Minibinder design against a bacterial DUF1579 domain-containing protein

The surface covered by the binder was a patch of strands, loops and a short helical stretch on a bacterial DUF1579 domain-containing protein. The binder was a helical miniprotein of 87 residues. All structures and binding outcomes described here were computed, and none was measured.

Target sequence: MRLLLSTAPGEDRKDAMQLYGQLAGKWQTTITYYPINGPERTAIGEWEFGYALEGRAVIDVWQIPTRATALDTGISVECGLCVRVYDPVLDLWKFTFHGPLYRTTINMLAYPIGNEIVQERLEGRDIVRWIFSDITWNDFNWRAIRSKDGGRSWRTEQVLQAKRSEN

Starting binder sequence: SSSSSSSSSSSSSSWRSALRQTALFVAGSNNPEIKKKLAKMSDEELLEAMEEQVEEEEEESGGDDDDFMLRQLAFILREFREELARR

In silico complex, binder last:
């Protein structure tokens, strides 16, 4: 098994790795943004999940537009690299996003609620959640939501629909 | 480049395609009526419309919100404006 990239979850993390491991593979995405002061916007992109660190981490890369379109046009709107690592003492996941276009780093804690994967951080006084939902082999939904009132109400900032694509 | 192909057609078709894809994104539309309107506009008209839209959104945000998307769009539009001036 390679240190950088692996094809399977590690034996010492097998059950926990199922949470993000169900997403492993390549996905075509349709994302819709809901800005406060502008029209909603939709784009098509790509998202790919895999294993690293001998199956102890889930990594992903995502971008808008798709790689083919970005190569053809020379335009990139958003891209990122995420690393997700399970903490067996706390029984939760630690998530880091790196966005090189905007020079951003975002850290979240992640955990299942029912059949959803909730990834959450504080951003100033706001609570931000990035949530995977309705996960099947071929499809999932995802949403970014924000609360400005301590979790009492939530505004949807983005939604995403993913369809599994071939390798 | 193809060895036998005539070079009489414009070499700028990829940036024009990029301009039009960006215009659809900025307009925020899966709406067929907006697609029809954009298809009738010239490259200069599209760029002006996009610049106006992004500028209005920047003014309304007041600089308080996380507007990474607006900054990236403004950068992309500046690149289009510079390229249009070269042509």
């Amino acid at each position: 098994m390679r240190l950088l990239l692996s094809t399977a979850p590690g034996e010492d993390r097998k059950d926990a790795m199922q949470l993000y491991g169900q997403l492993a593979g390549k996905w075509q995405t349709t994302i819709t943004y809901y800005p406060i002061n502008g029209p909603e916007r939709t784009a098509i992109g790509e998202w790919e999940f895999g294993y690293a660190l001998e199956g102890r981490a889930v990594i992903d890369v995502w971008q808008i537009p798709t790689r083919a379109t970005a190569l053809d046009t020379g335009i990139s709107v958003e891209c990122g690299l995420c690393v997700r690592v399970y903490d067996p003492v706390l029984d939760l996941w630690k998530f880091t996003f790196h966005g090189p276009l905007y020079r951003t780093t975002i850290n979240m804690l992640a955990y299942p609620i029912g059949n959803e994967i909730v990834q959450e951080r504080l951003e100033g006084r706001d609570i931000v959640r990035w949530i995977f939902s309705d996960i099947t082999w071929n499809d999932f939904n995802w949403r970014a939501i924000r609360s400005k009132d301590g979790g009492r109400s939530w505004r949807t900032e983005q939604v995403l629909q993913a369809k599994r694509s071939e390798n | 480049s193809s060895s036998s192909s005539s070079s009489s057609s414009s070499s700028s078709s990829s940036w024009r395609s990029a301009l039009r894809q960006t215009a659809l994104f900025v307009a925020g539309s899966n709406n067929p009526e907006i697609k029809k309107k954009l298809a009738k506009m010239s490259d200069e008209e599209l760029l002006e419309a996009m610049e106006e839209q992004v500028e209005e959104e920047e003014e309304e945000s007041g600089g308080d919100d996380d507007d990474f998307m607006l900054r990236q769009l403004a950068f992309i539009l500046r690149e289009f404006r510079e390229e249009l001036a070269r042509r």

Each round made one or more replacements in the parent sequence, the best design up to that point, and compared the variant with it.

Round 1 made V26Q, and the variant was predicted to associate with the target less readily than the parent sequence. A longer, polar side chain took the place of valine in the binder's first helix. Neither design could be placed reliably on the target, so no contacts explained the difference. Val26 stayed.

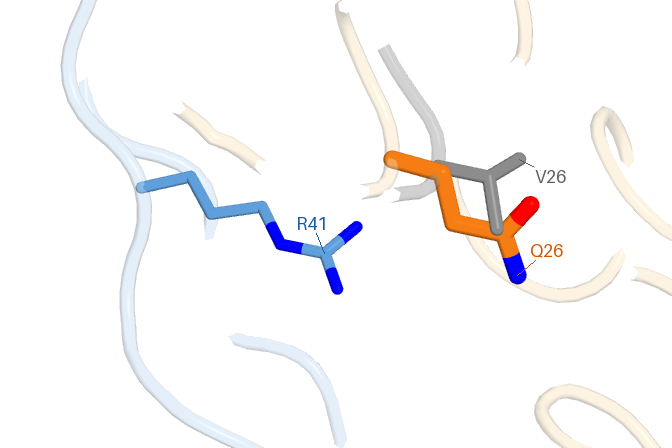
V26Q near target Arg41, with the old binder laid onto the new pose, the old side chain in gray, the new one in orange and target residues in blue. Throughout, dashed lines are the polar contacts of just the one model drawn; the text goes by what most predictions agree on, which may be fewer bonds.

Round 2 tried S17K, a probable improvement in binding. With serine at this first-helix position the binder had no dependable placement, whereas with lysine it settled on the target and formed a salt bridge to target Asp72. The long, positive side chain plausibly supplied an anchor that serine could not. This variant became the parent sequence.

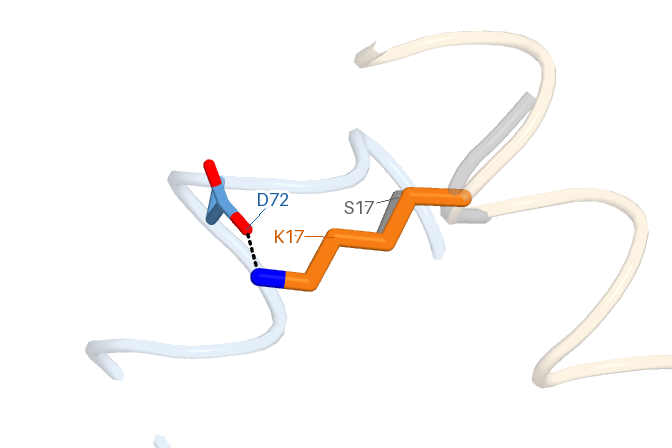
S17K with target Asp72.

With S14Q in round 3, binding was likely to be comparable. Binder Ser14, in the first helix, had hydrogen bonded to the backbone of target Asp72, while the longer glutamine only grazed that residue. The bond therefore seemed dispensable. The parent sequence was kept.

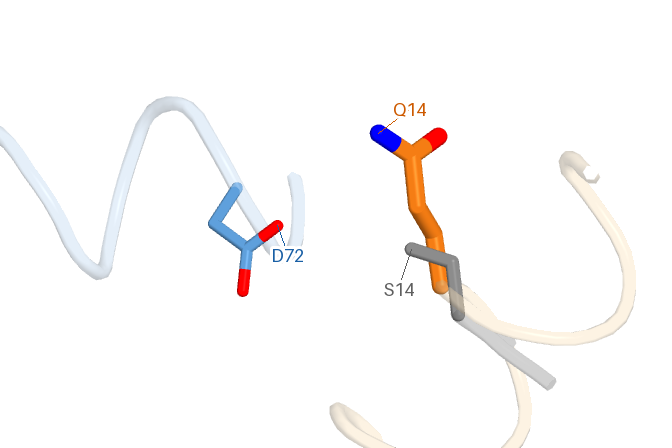
S14Q with target Asp72.

In round 4, Q72Y left predicted affinity about where it was. In the binder's fourth helix, tyrosine preserved glutamine's hydrogen bond to the backbone of target Ser76 and its contacts with target Val77 and Tyr102, and also reached target Leu101. Binder Lys17 and Met69 gained contacts, but binder Ser14 lost its hydrogen bond and Phe25 lost touch with target Thr42. Gains and losses may have cancelled, and the replacement was not adopted.

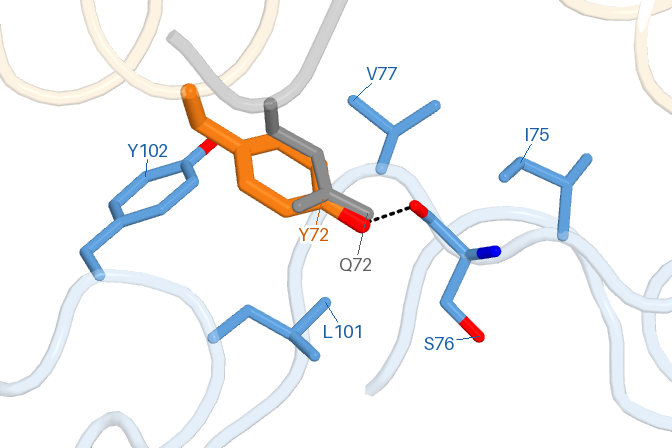
Q72Y with target Ile75, Ser76, Val77, Leu101 and Tyr102.

Round 5 combined T22S+F25L+E60R+S61V, which made for a far worse binder in the prediction. The variant had no reliable placement. In the first helix, binder Phe25 had rested against target Tyr33, Arg41, Thr42, Ala43 and Val77, and Thr22 had brushed target Ile75. Binder Glu60, in the third helix, and Ser61, in the following loop, had touched target Asn37. Loss of the aromatic ring was a plausible cause, but no replacement could be singled out. All were dropped.

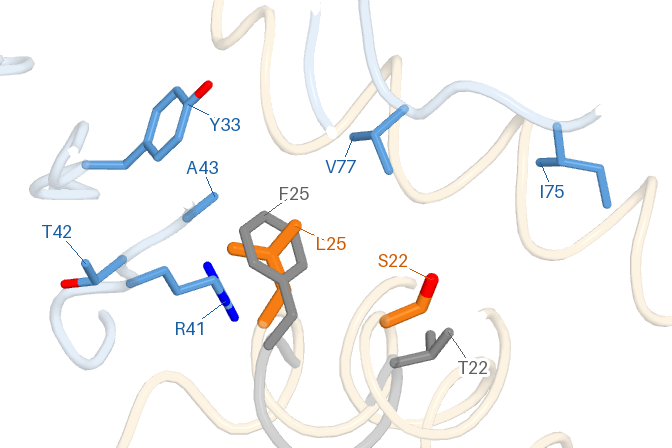
F25L and T22S with target Tyr33, Arg41, Thr42, Ala43, Ile75 and Val77.

The S61A variant of round 6 was expected to associate as readily as the parent sequence. Serine and alanine in this binder loop both made only glancing contact with target Asn37, which suggested that the hydroxyl contributed little. Ser61 was retained.

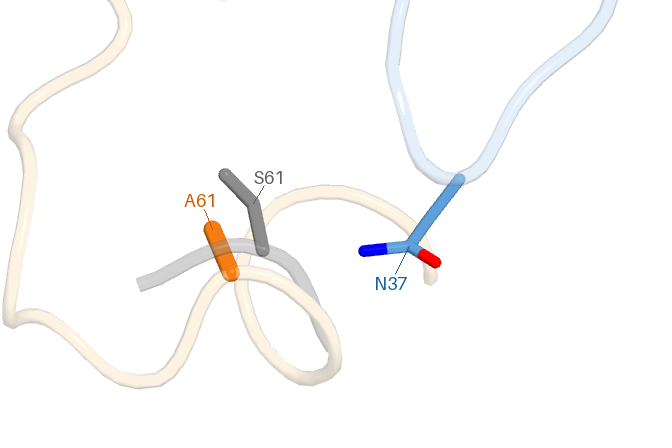
S61A with target Asn37.

Round 7 introduced Q21P+F25Y+V26F+E57D, a probable impairment, and a large one. No trustworthy pose remained. Binder Gln21 had lightly touched target Thr69 and Thr73, and the backbones of binder Phe25 and Val26 had hydrogen bonded to target Arg41. Glu57, in the binder's third helix, had formed a salt bridge with that arginine and lain against target Asn37 and Gly38. Proline could have distorted the first helix, the larger side chains could have crowded the site, or aspartate could have fallen short of the arginine. These causes could not be separated, and the set was discarded.

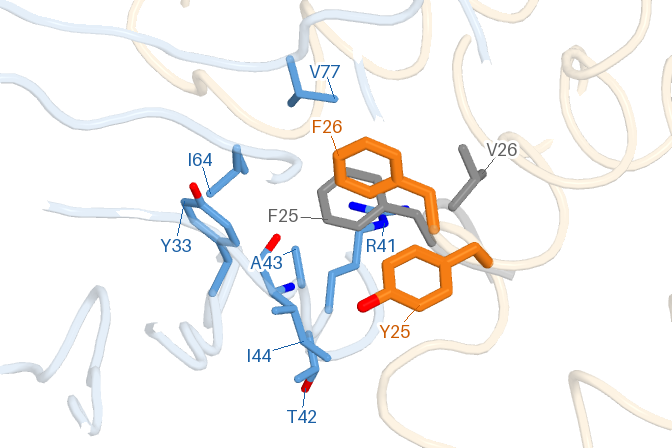
F25Y and V26F, laid onto the earlier design's pose, with target Tyr33, Arg41, Thr42, Ala43 and Val77.

With E60Q in round 8, binding was likely to stay much the same. Glutamine still leaned on target Asn37, although the hydrogen bond from the binder's backbone to that residue disappeared. Neither the bond nor the negative charge appeared essential, and the parent sequence stood.

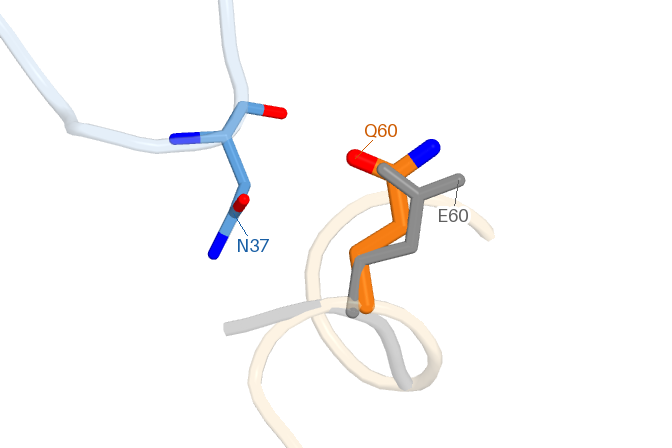
E60Q with target Asn37.

In round 9, F25V sharply weakened predicted affinity. The binder no longer found a reliable position. Valine is hydrophobic, but it was probably too short to span the surface from target Tyr33 to Val77 as the phenyl ring had. Phe25 stayed.

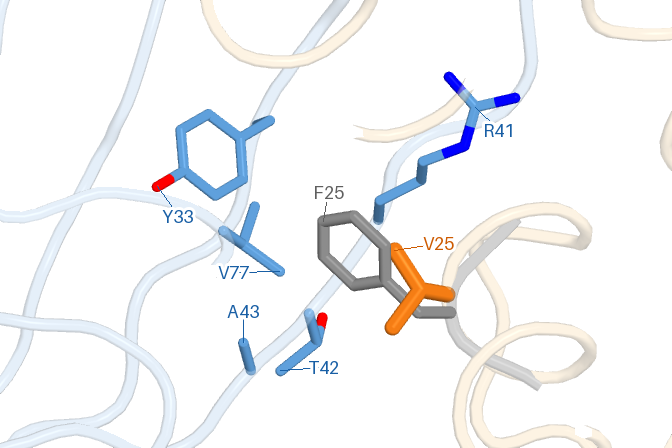
F25V, laid onto the earlier design's pose, with target Tyr33, Arg41, Thr42, Ala43 and Val77.

Round 10 combined S14Q+E56K+F68A+Q72Y, which made for a better predicted binder. Binder Gln14 hydrogen bonded to the backbone of target Leu71, rather than that of Asp72, and lay against target Thr73 and Gly74. Binder Tyr72 again added target Leu101. In the fourth helix, Ala68 kept phenylalanine's contact with target Tyr102 but gave up Thr104, while position 56, in the third helix, had no lasting contact before or after. Binder Lys17 gained packing with target Asp72 and Thr73, as did binder Met69 with target Tyr102, and binder Phe25 left target Thr42. S14Q and Q72Y had each been neutral alone, so the gain could have come from the other replacements or from the combination. The whole set entered the parent sequence.

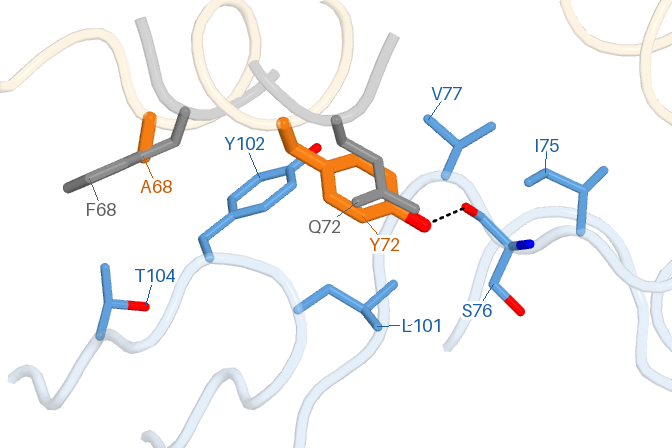
Q72Y and F68A with target Ser76, Val77, Leu101, Tyr102 and Thr104.

The Q53L variant of round 11 was predicted to associate far less readily than the parent sequence. Binder Gln53, in the third helix, had only skimmed target Gly38, Pro39 and Arg41, yet leucine left the binder without a settled pose. Such light contacts did not explain the size of the loss, though a polar amide may have suited the surroundings of the arginine. The replacement was rejected.

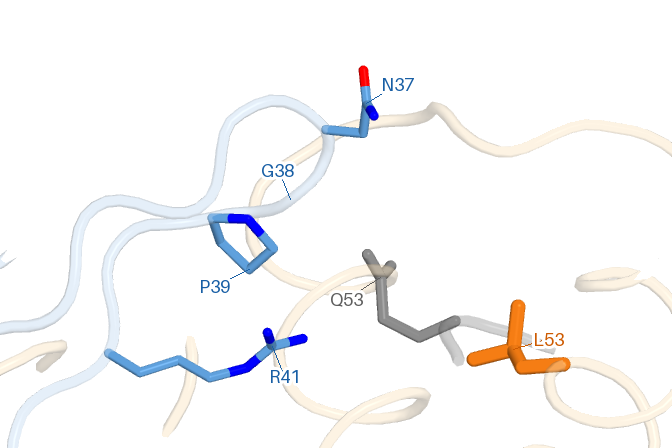
Q53L, laid onto the earlier design's pose, with target Asn37, Gly38, Pro39 and Arg41.

Round 12 tried D66E, a probable impairment of binding. Neither acidic side chain in this binder loop made lasting contact with the target, but binder Gln14 lost its contact with target Gly74. Any effect was presumably indirect, and Asp66 was kept.

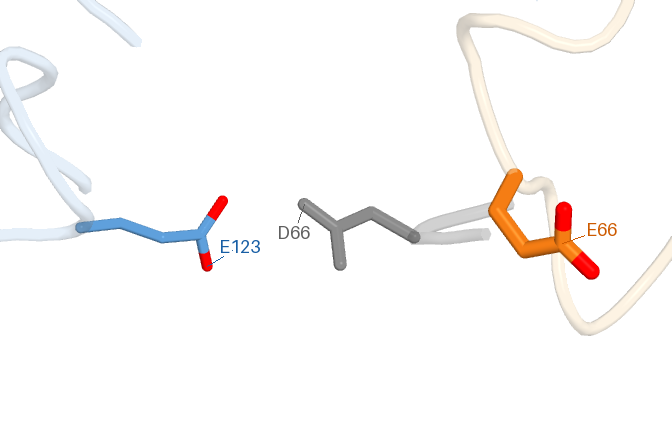
D66E with target Glu123.

With A18E in round 13, binding was likely to be much poorer. Binder Ala18, in the first helix, had sat against target Ile75, and with glutamate the complex could not be modelled reliably. A larger, charged side chain probably fitted badly so close to a hydrophobic residue. The variant was set aside.

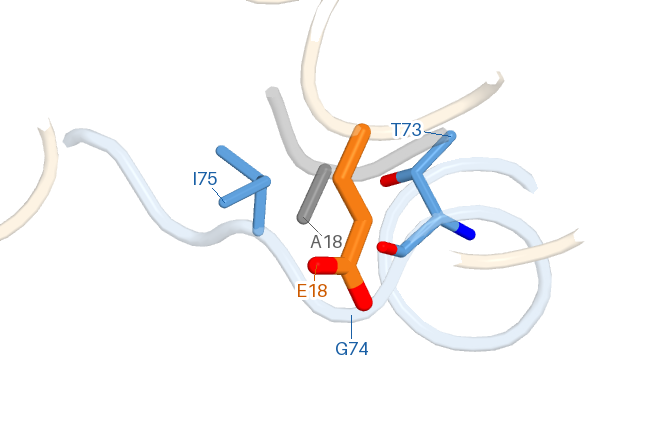
A18E with target Thr73, Gly74 and Ile75.

In round 14, Q53Y greatly weakened predicted affinity. As with leucine, the light contacts with target Gly38, Pro39 and Arg41 gave way to an uncertain placement. Both replacements were more hydrophobic than glutamine, hinting that the site needed a slim, polar side chain. Gln53 remained.

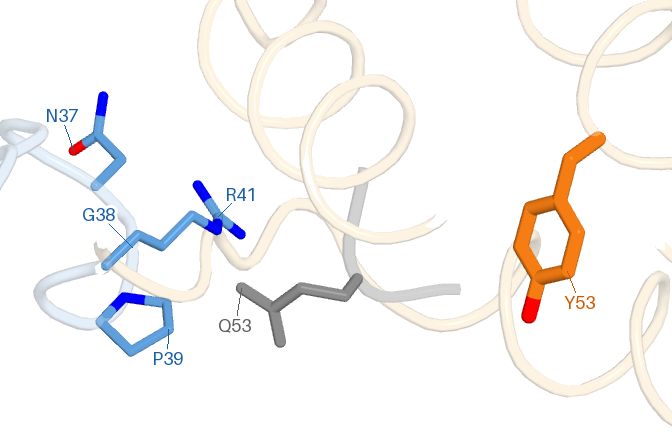
Q53Y, laid onto the earlier design's pose, with target Asn37, Gly38, Pro39 and Arg41.

In round 15, F25N made for a far worse binder in the prediction. The ring's contacts with target Tyr33, Arg41, Ala43 and Val77 were lost along with any dependable pose. Since polar asparagine and nonpolar valine had both failed, the ring's size and flat shape seemed to matter. The parent sequence was unchanged.

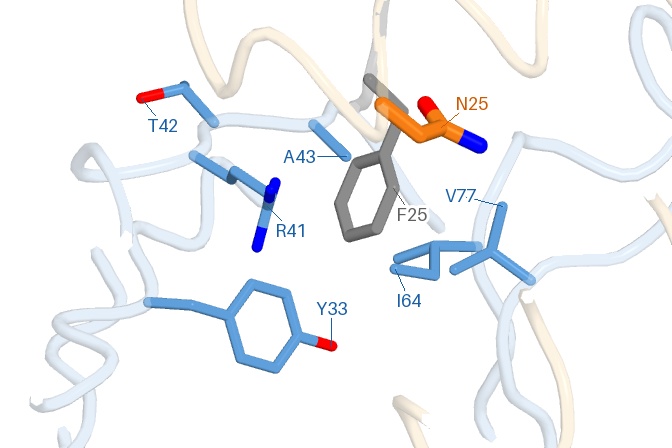
F25N, laid onto the earlier design's pose, with target Tyr33, Arg41, Ala43 and Val77.

The Y72L variant of round 16 was expected to associate much less readily than the parent sequence. Leucine still touched target Val77 and Tyr102 but lost Leu101 and the hydrogen bond to the Ser76 backbone. Binder Met69 shifted from target Tyr102 to Val77, and binder Lys17 and Ile76 lost contact with target Thr73 and Ile75, respectively. Glutamine and tyrosine had both made the hydrogen bond and performed alike, so its loss was the likeliest cause. Tyr72 stayed in the binder.

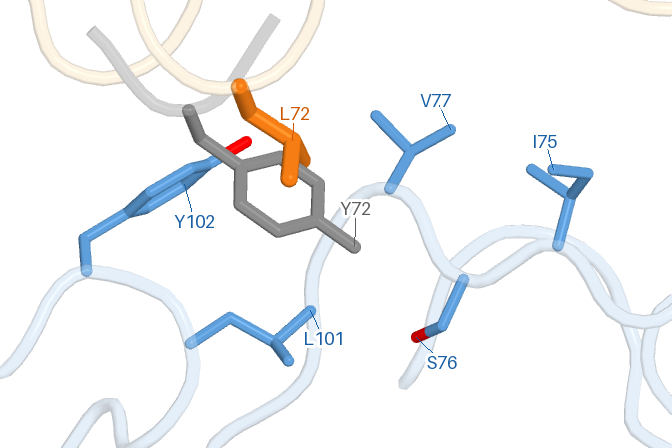
Y72L with target Ile75, Ser76, Val77, Leu101 and Tyr102.

Round 17 made A18G, a probable improvement in binding. Where alanine had pressed against target Ile75, glycine only brushed it and target Thr73. Binder Phe80, in the fourth helix, took over from binder Ile76 in contacting Ile75. Although glycine usually costs helix stability, removing the methyl group may have let the surfaces nest better, consistent with the poor showing of glutamate. Gly18 joined the parent sequence.

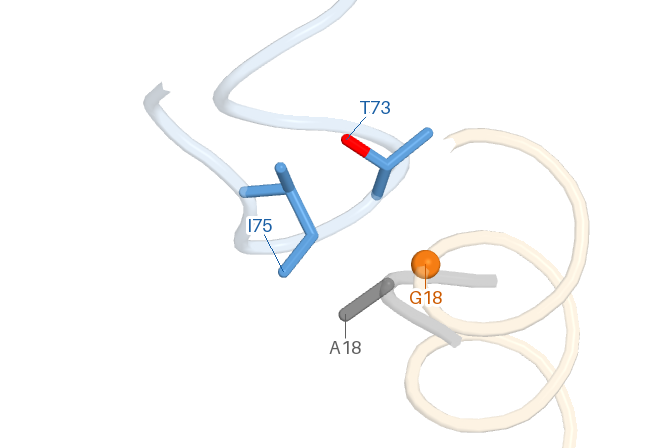
A18G with target Thr73 and Ile75.

With Q21Y in round 18, binding was likely to be better. Binder Gln21 had only skirted target Thr69 and Thr73, whereas tyrosine lay against target Pro65, Thr69 and Ile75. Its broad ring probably covered nonpolar surface that glutamine had left open. The replacement was carried forward.

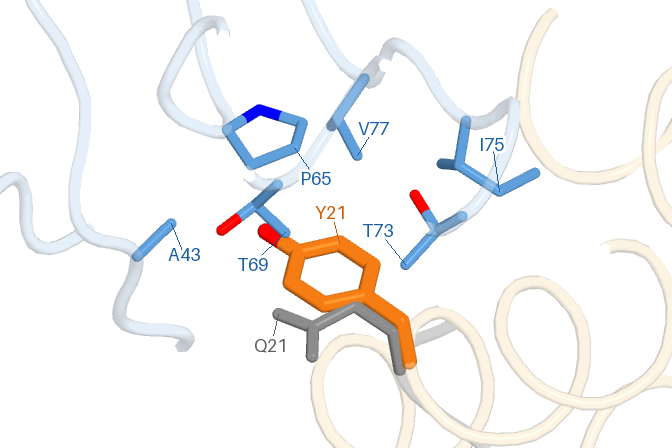
Q21Y with target Ala43, Pro65, Thr69, Thr73, Ile75 and Val77.

The best design overall carried S14Q+S17K+A18G+Q21Y+E56K+F68A+Q72Y. It was predicted to bind far better than the starting sequence, with a confidently modelled interface.

Final binder sequence: SSSSSSSSSSSSSQWRKGLRYTALFVAGSNNPEIKKKLAKMSDEELLEAMEEQVEKEEEESGGDDDDAMLRYLAFILREFREELARR

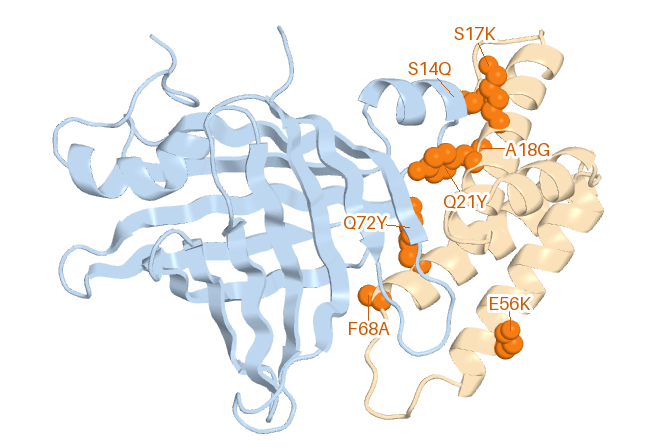
The whole final complex, with the target in pale blue, the binder in pale orange and the side chains that differ from the start as orange spheres.

The predictions favored an interface led by the binder's first helix: lysine at 17 to pair with target Asp72, glycine at 18 beside target Ile75, tyrosine at 21 over target Pro65, Thr69 and Ile75, and phenylalanine at 25 across target Tyr33, Arg41, Ala43 and Val77. In the fourth helix, they favored a side chain at 72 able to hydrogen bond to the target's Ser76 backbone, either tyrosine or glutamine. Binder Glu57 paired with target Arg41, and binder Met69 and Phe80 added nonpolar contact, though none of these was tested alone. Binder positions 14, 60 and 61 tolerated modest changes. The predictions argued against smaller side chains at binder position 25, glutamate at 18, leucine at 72 and hydrophobic replacements for Gln53, and less strongly against glutamine at 26 and glutamate at 66.